Researcher: The target is a Gp84-like domain-containing protein from Caudoviricetes: MFTLTTTKVGSDHTGTVTGSHRAVVIDHLEASAARHGFEVFARSEDGTWGDICRDGMVVGEWKLTEV

The starting minibinder is: PSVKEKVLDILAEAIILAAKRRQKEHGEKEFSLNNPIDREFVEKLLKRLREKIKNMSDSEVIKEAKKYAETQAPSFSKEEKKELLKKLKKLASQ

The predicted pose of the binder on its target:
Amino acid sequence: MFTLTTTKVGSDHTGTVTGSHRAVVIDHLEASAARHGFEVFARSEDGTWGDICRDGMVVGEWKLTEV
Amino acid sequence: PSVKEKVLDILAEAIILAAKRRQKEHGEKEFSLNNPIDREFVEKLLKRLREKIKNMSDSEVIKEAKKYAETQAPSFSKEEKKELLKKLKKLASQ
């Protein structure tokens, strides 16, 4: 089981999404980001964390954990 | 070099500093422009910034860069943010 946590820059607000498969949770993030005009970047080779960006600005962070 | 180019250079340094901090916090490999993941991240962010500012005046570009510094709170230490804003203030006085 995988938990995706997102955090907006400059905020204590976090979002969480859980799912049985890594790809499903990541697809949810990418779809949500696209609807808001954001880009999702993986910052590690294993794809477990990264940034959410808009217009060259980091606006959020994301982290994937296995539970 | 133009004001836009000077601002982009300052923001490139800021992006790299933030990336180094983030990679250390996550126990990742040290940031390196020789690493394709790190290089592509910096290049894509700068491409987006260049596209955003291409039709702005010099004063608008500096204002946008200050907004960048203020909104990137988890990416910088207080000292790094202060130094970034100092550089932008110097450009604004030219």

Modeller: All structures and binding outcomes here are computed predictions, not measurements.

Researcher: Binder Q23, in helix 1, hydrogen-bonds to target R43 and touches W49; binder L45, in helix 2, rests on target F41, C53 and G56. Do Q23M and L45F reduce predicted affinity?

Modeller: Yes, sharply, and no reliable pose emerges. Methionine cannot replace that hydrogen bond, and phenylalanine may crowd its site.

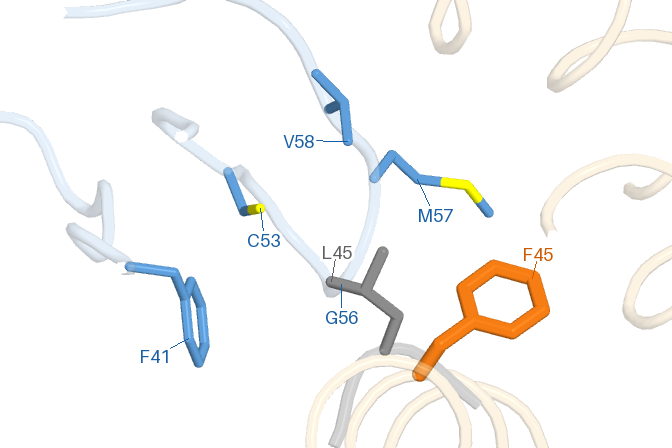
Binder L45F near target F41, C53 and G56, with the old side chain gray, the new one orange and target residues blue. Throughout, dashed lines are the polar contacts of just the one model drawn; only those that persist from model to model count as bonds in the text.

Researcher: Binder R22, in helix 1, touches target W49 and forms salt bridges with D51 and E61. Binder F41, in helix 2, lies against target F41, R43 and D51. Will R22S with F41Y engage more strongly?

Modeller: No, less strongly in the prediction, with uncertain placement. Serine gives up the charge pairing, and tyrosine's hydroxyl may fit poorly.

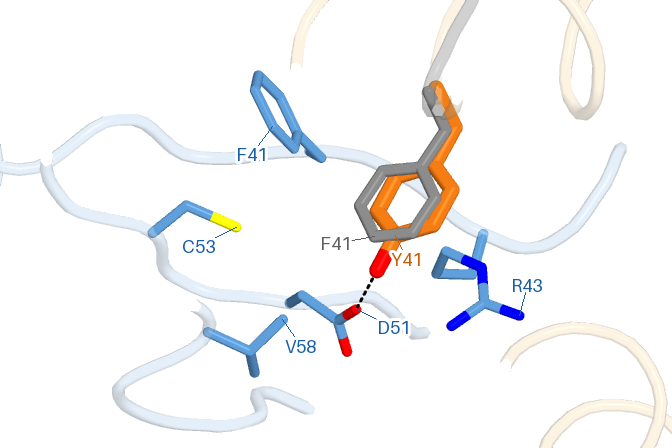
Binder F41Y beside target F41, R43 and D51.

Researcher: Binder R48, in helix 2, pairs with target E39 and touches D55. Is R48N with R22W tighter or looser than the starting design?

Modeller: Predicted to be much looser, without a dependable pose. Both changes remove positive charges facing target acids, a likely cause.

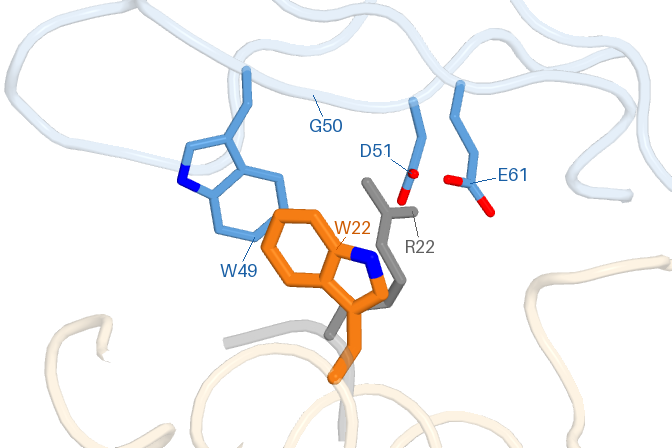
Binder R22W, overlaid on the earlier pose, near target W49, D51 and E61.

Researcher: Binder E28, in a loop, touches target S44 and W49. Would E28D with L45E be stronger or weaker?

Modeller: Far weaker, as modelled, and its position is unresolved. Aspartate shortens the reach, while glutamate may bury a charge where leucine sat.

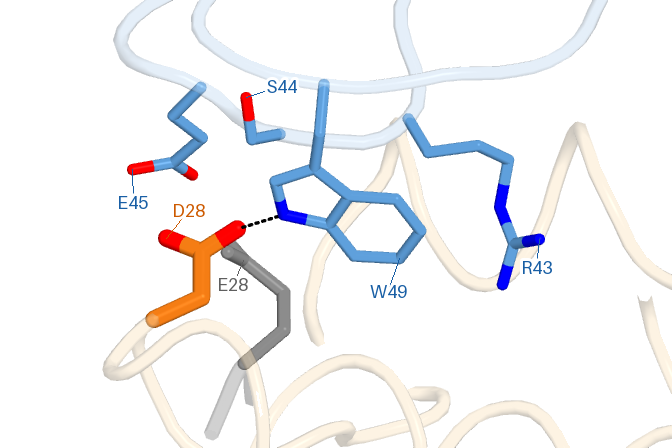
Binder E28D near target S44 and W49.

Researcher: Binder H26, in helix 1, leans on target W49; binder T71, in helix 3, grazes target V9 and M57. Do H26R and T71Q reduce affinity?

Modeller: No, predicted affinity rises, making this the working design. Binder R26 keeps target W49, forms salt bridges with D51 and E61, and hydrogen-bonds to the G50 and W62 backbone. Binder Q71 settles against target M57. In the binder's loop, E28 gains a salt bridge to target K63, while K29 loses its own to target E45. Arginine's reach and charge seem suited to this acidic patch, though either change could contribute.

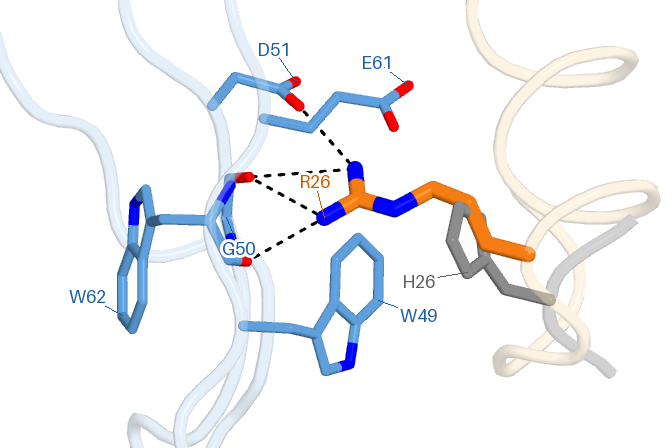
Binder H26R, with the old binder overlaid on the new pose, near target W49, D51 and E61.

Researcher: Binder A19, in helix 1, barely reaches target R43, and binder K44, in helix 2, touches target F41. Will A19N and K44E strengthen engagement?

Modeller: Yes, the prediction is stronger, and both carry forward. Binder N19 hydrogen-bonds to target R43, and binder E44 still touches target F41. The added bond may outweigh contacts lost elsewhere, including binder R26's bond to target W62, but neither change is isolated.

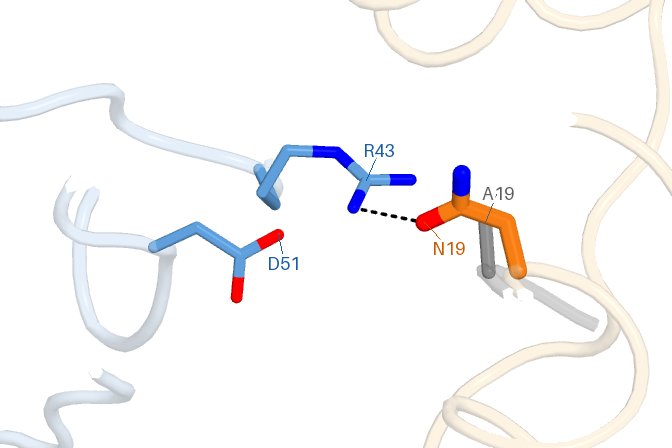
Binder A19N near target R43 and D51.

Researcher: Binder S75, in helix 3, touches target V58; binder K78, in helix 4, has no lasting target contact. Is S75F with K78E tighter or looser?

Modeller: Looser than the working design, by prediction. Binder F75 still meets target V58, binder E78 stays clear, and binder Q72 gains a hydrogen bond to the target's V58 backbone. These contacts don't explain the decline.

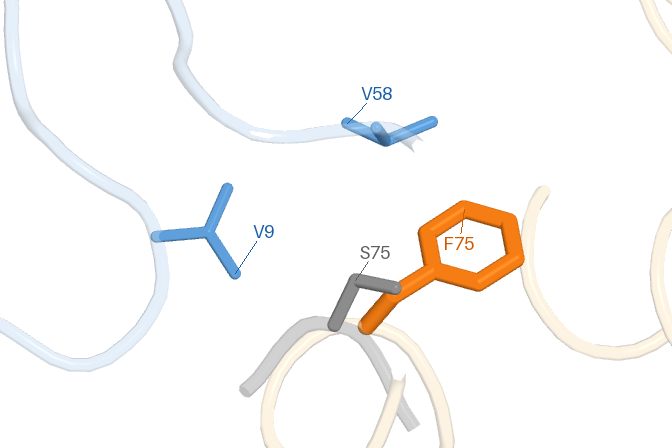
Binder S75F near target V9 and V58.

Researcher: Binder V3 and K82, in helices 1 and 4, make no steady target contact. Would V3I with K82E be stronger or weaker?

Modeller: Neither; predicted binding is comparable, so the working design stands. Both new residues also stay off the target, probably explaining the indifference.

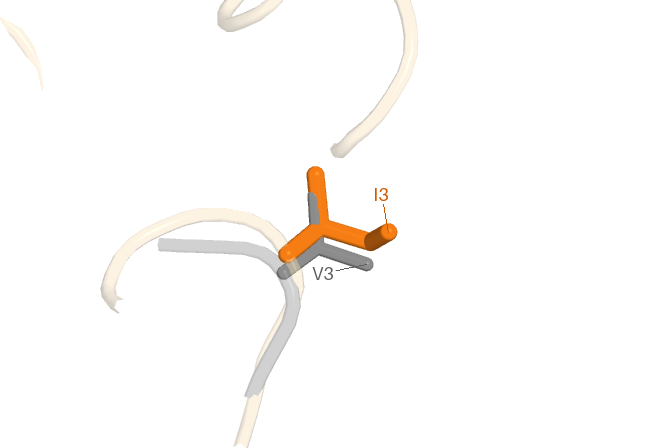
Binder V3I, with no target residue close enough to draw.

Researcher: Binder N19 bonds to target R43, binder L45 covers target C53 and G56, and binder S75 touches target V58. Do N19D, L45W and S75G reduce affinity?

Modeller: Yes, the predicted drop is large. Binder D19 pairs with target R43 but sits near the like-charged D51. Binder W45 leaves target C53 for G56, M57 and V58, binder G75 hardly touches anything, and binder Q23 loses its bond to target R43. Repulsion, bulk and glycine's poor helix propensity could all contribute.

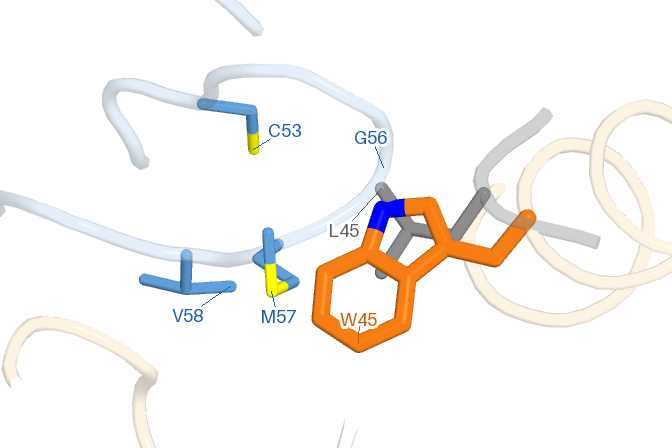
Binder L45W near target C53, G56, M57 and V58.

Researcher: Binder E44 touches target F41. Binder Y68, in helix 3, contacts target M57 and hydrogen-bonds to the G56 backbone. Will E44D and Y68F engage more strongly?

Modeller: No, about as strongly in the model, and neither is kept. Binder D44 and F68 retain their packing, suggesting the lost hydroxyl bond matters little here.

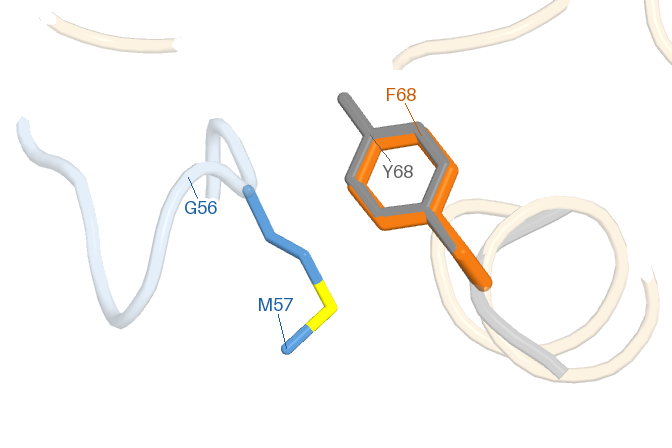
Binder Y68F beside target G56 and M57.

Researcher: Binder E28 now hydrogen-bonds to target W49 and pairs with K63; binder F41 spans target F41, R43, D51, C53 and V58. Is E28F with F41L tighter or looser?

Modeller: Much looser, computationally, with no trustworthy pose. Phenylalanine cannot make glutamate's polar links, and leucine may underfill the ring's broad site.

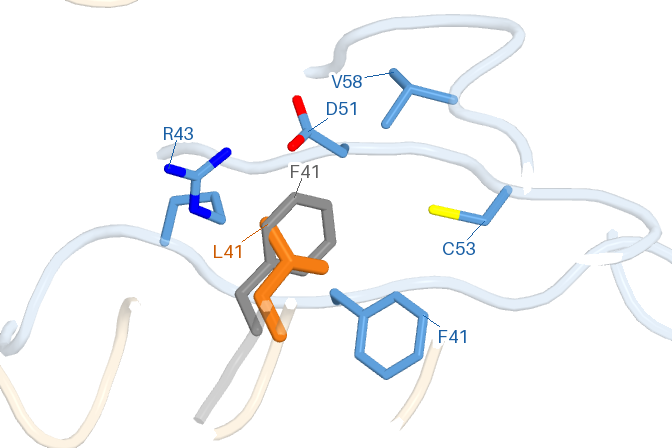
Binder F41L near target F41, R43, D51 and C53.

Researcher: Binder R22 pairs with target D51 and E61, close to the positive R43. Binder K52, in helix 2, brushes target D55. Would R22Q, F41Q and K52R be stronger or weaker?

Modeller: Far weaker is the prediction, and the docking is uncertain. The glutamines remove a charge and an aromatic face, either of which could be responsible.

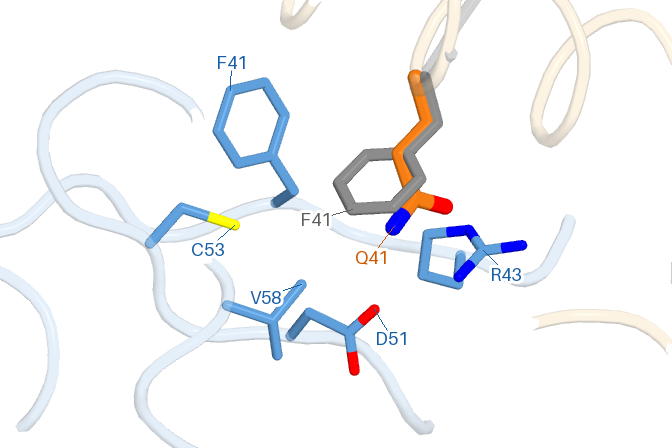
Binder F41Q, overlaid on the earlier pose, near target F41, R43 and C53.

Researcher: Binder Q71 now only skims target M57, binder S75 touches target V58, and binder K81, in helix 4, has no steady contact. Do Q71N, S75F and K81F reduce affinity?

Modeller: No, they raise predicted affinity and enter the working design. Binder N71 nestles against target M57, binder F75 covers target V9 and V58, and binder F81 makes no lasting contact. Binder R26 regains target W62, while binder R48 and K52 meet target D55. Wider nonpolar coverage may help, but S75F also appeared in a mutant predicted to be looser, so it cannot take the credit alone.

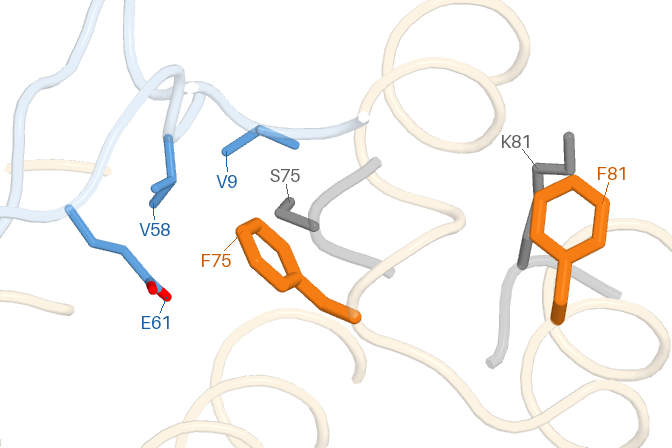
Binder S75F and K81F with target V9, V58 and E61.

Researcher: Binder D38, in helix 2, forms a salt bridge with target R43, which binder F41 also touches. Will D38E and F41R strengthen engagement?

Modeller: No, modelled binding falls steeply, with no settled pose. The new arginine may be repelled by target R43, and the longer glutamate may misplace its charge.

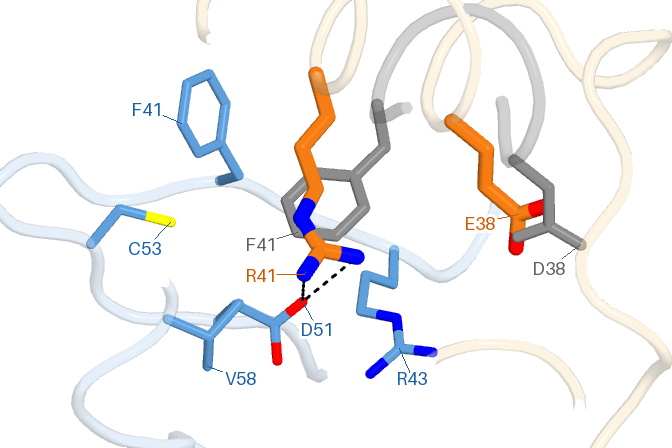
Binder F41R and D38E near target F41, R43 and D51.

Researcher: Binder R26 links target G50, D51, E61 and W62 while touching W49; binder L49, in helix 2, rests on target G56. Is R26M with L49Q tighter or looser?

Modeller: Predicted to be far looser. Binder M26 keeps only target W49, and binder Q23 and E28 lose hydrogen bonds. Binder Q49 bonds to the target's D55 and G56 backbone, apparently too little to replace arginine's network.

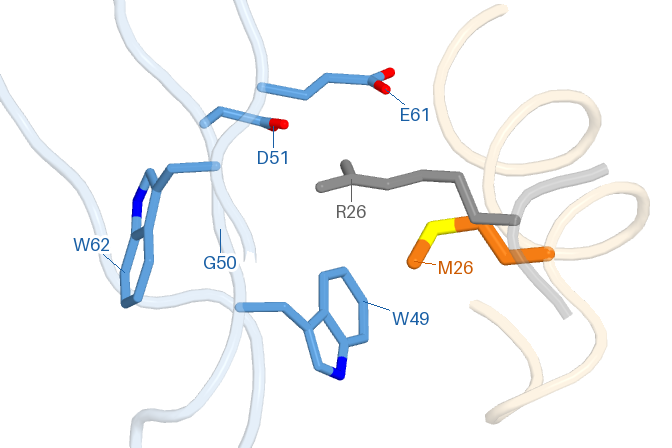
Binder R26M near target W49, D51 and E61.

Researcher: Binder I37, in helix 2, lies along target R43, S44 and E45, and binder L45 covers target C53 and G56. Binder Q72, in helix 3, touches target M57 and bonds to the V58 backbone. Would I37Q, L45I and Q72S be stronger or weaker?

Modeller: Much weaker, the model suggests. Binder Q37 keeps the same neighbours, but binder I45 loses target C53, and binder S72 loses target V58 and scarcely reaches M57. Isoleucine's branching and serine's shortness probably loosen the fit.

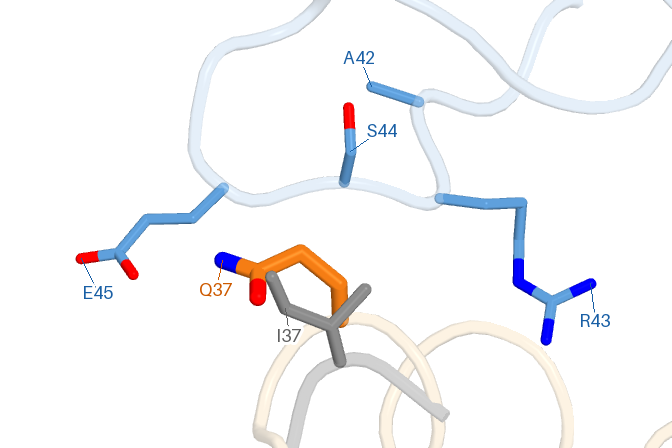
Binder I37Q along target R43, S44 and E45.

Researcher: Binder I37 and F41 both press against target R43. Do I37D and F41V reduce affinity?

Modeller: Yes, heavily in the prediction, leaving the pose in doubt. Aspartate may be repelled by target E45, and valine offers much less surface than phenylalanine.

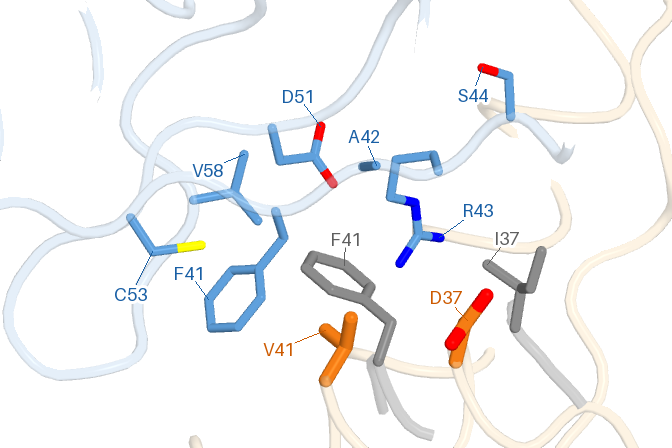
Binder F41V and I37D near target F41, R43 and S44.

Researcher: Binder R22 pairs with target D51 and E61 and touches V58; binder D38 pairs with target R43. Will R22G and D38Q engage more strongly?

Modeller: No, far less strongly as computed, with no convincing placement. Both lose the charge their salt bridges need, and glycine may destabilize the helix.

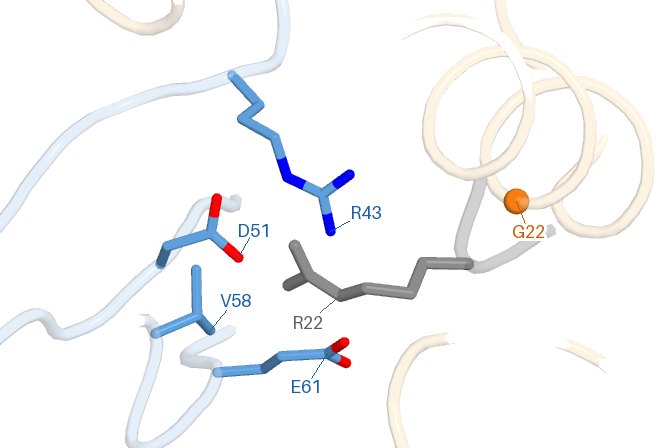
Binder R22G near target R43, D51 and E61.

Researcher: Which design comes out best?

Modeller: The one carrying A19N, H26R, K44E, T71N, S75F and K81F. It has a confidently modelled interface and is predicted to bind far better than the start: PSVKEKVLDILAEAIILANKRRQKERGEKEFSLNNPIDREFVEELLKRLREKIKNMSDSEVIKEAKKYAENQAPFFSKEEFKELLKKLKKLASQ

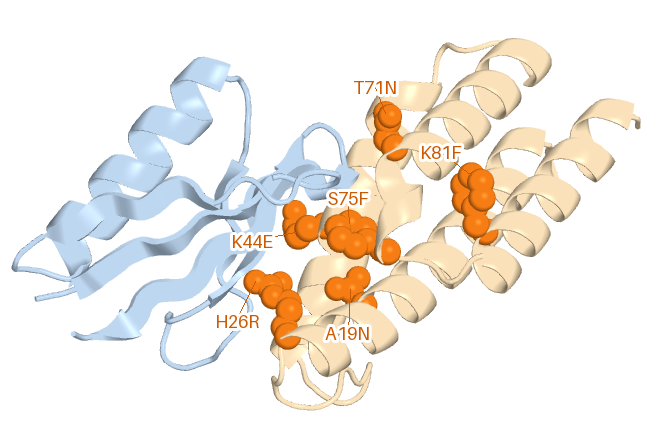
The final complex, target pale blue and binder pale orange, with side chains that differ from the start as orange spheres.

Researcher: What does this target want from a binder?

Modeller: The predictions favor arginines at binder positions 22 and 26, facing target D51 and E61. Around target R43, they favor neutral hydrogen-bonding residues at binder 19 and 23 and aspartate at 38. Binder E28 and R48 supply opposite charges for target K63 and E39.

For packing, they favor binder F41 against target F41, R43 and C53, binder L45 over target C53 and G56, and binder I37 along the target's R43 to E45 loop. Binder Y68, N71, Q72 and F75 cover target M57, V58 and V9, with phenylalanine apparently tolerated at 68.

Avoid stripping the paired charges, adding an acid beside target D51, or replacing binder F41 or L45, even with similar residues. Every mutant altering binder 22, 41 or 45 is predicted to bind worse, though each carries other changes, so these preferences remain inferences.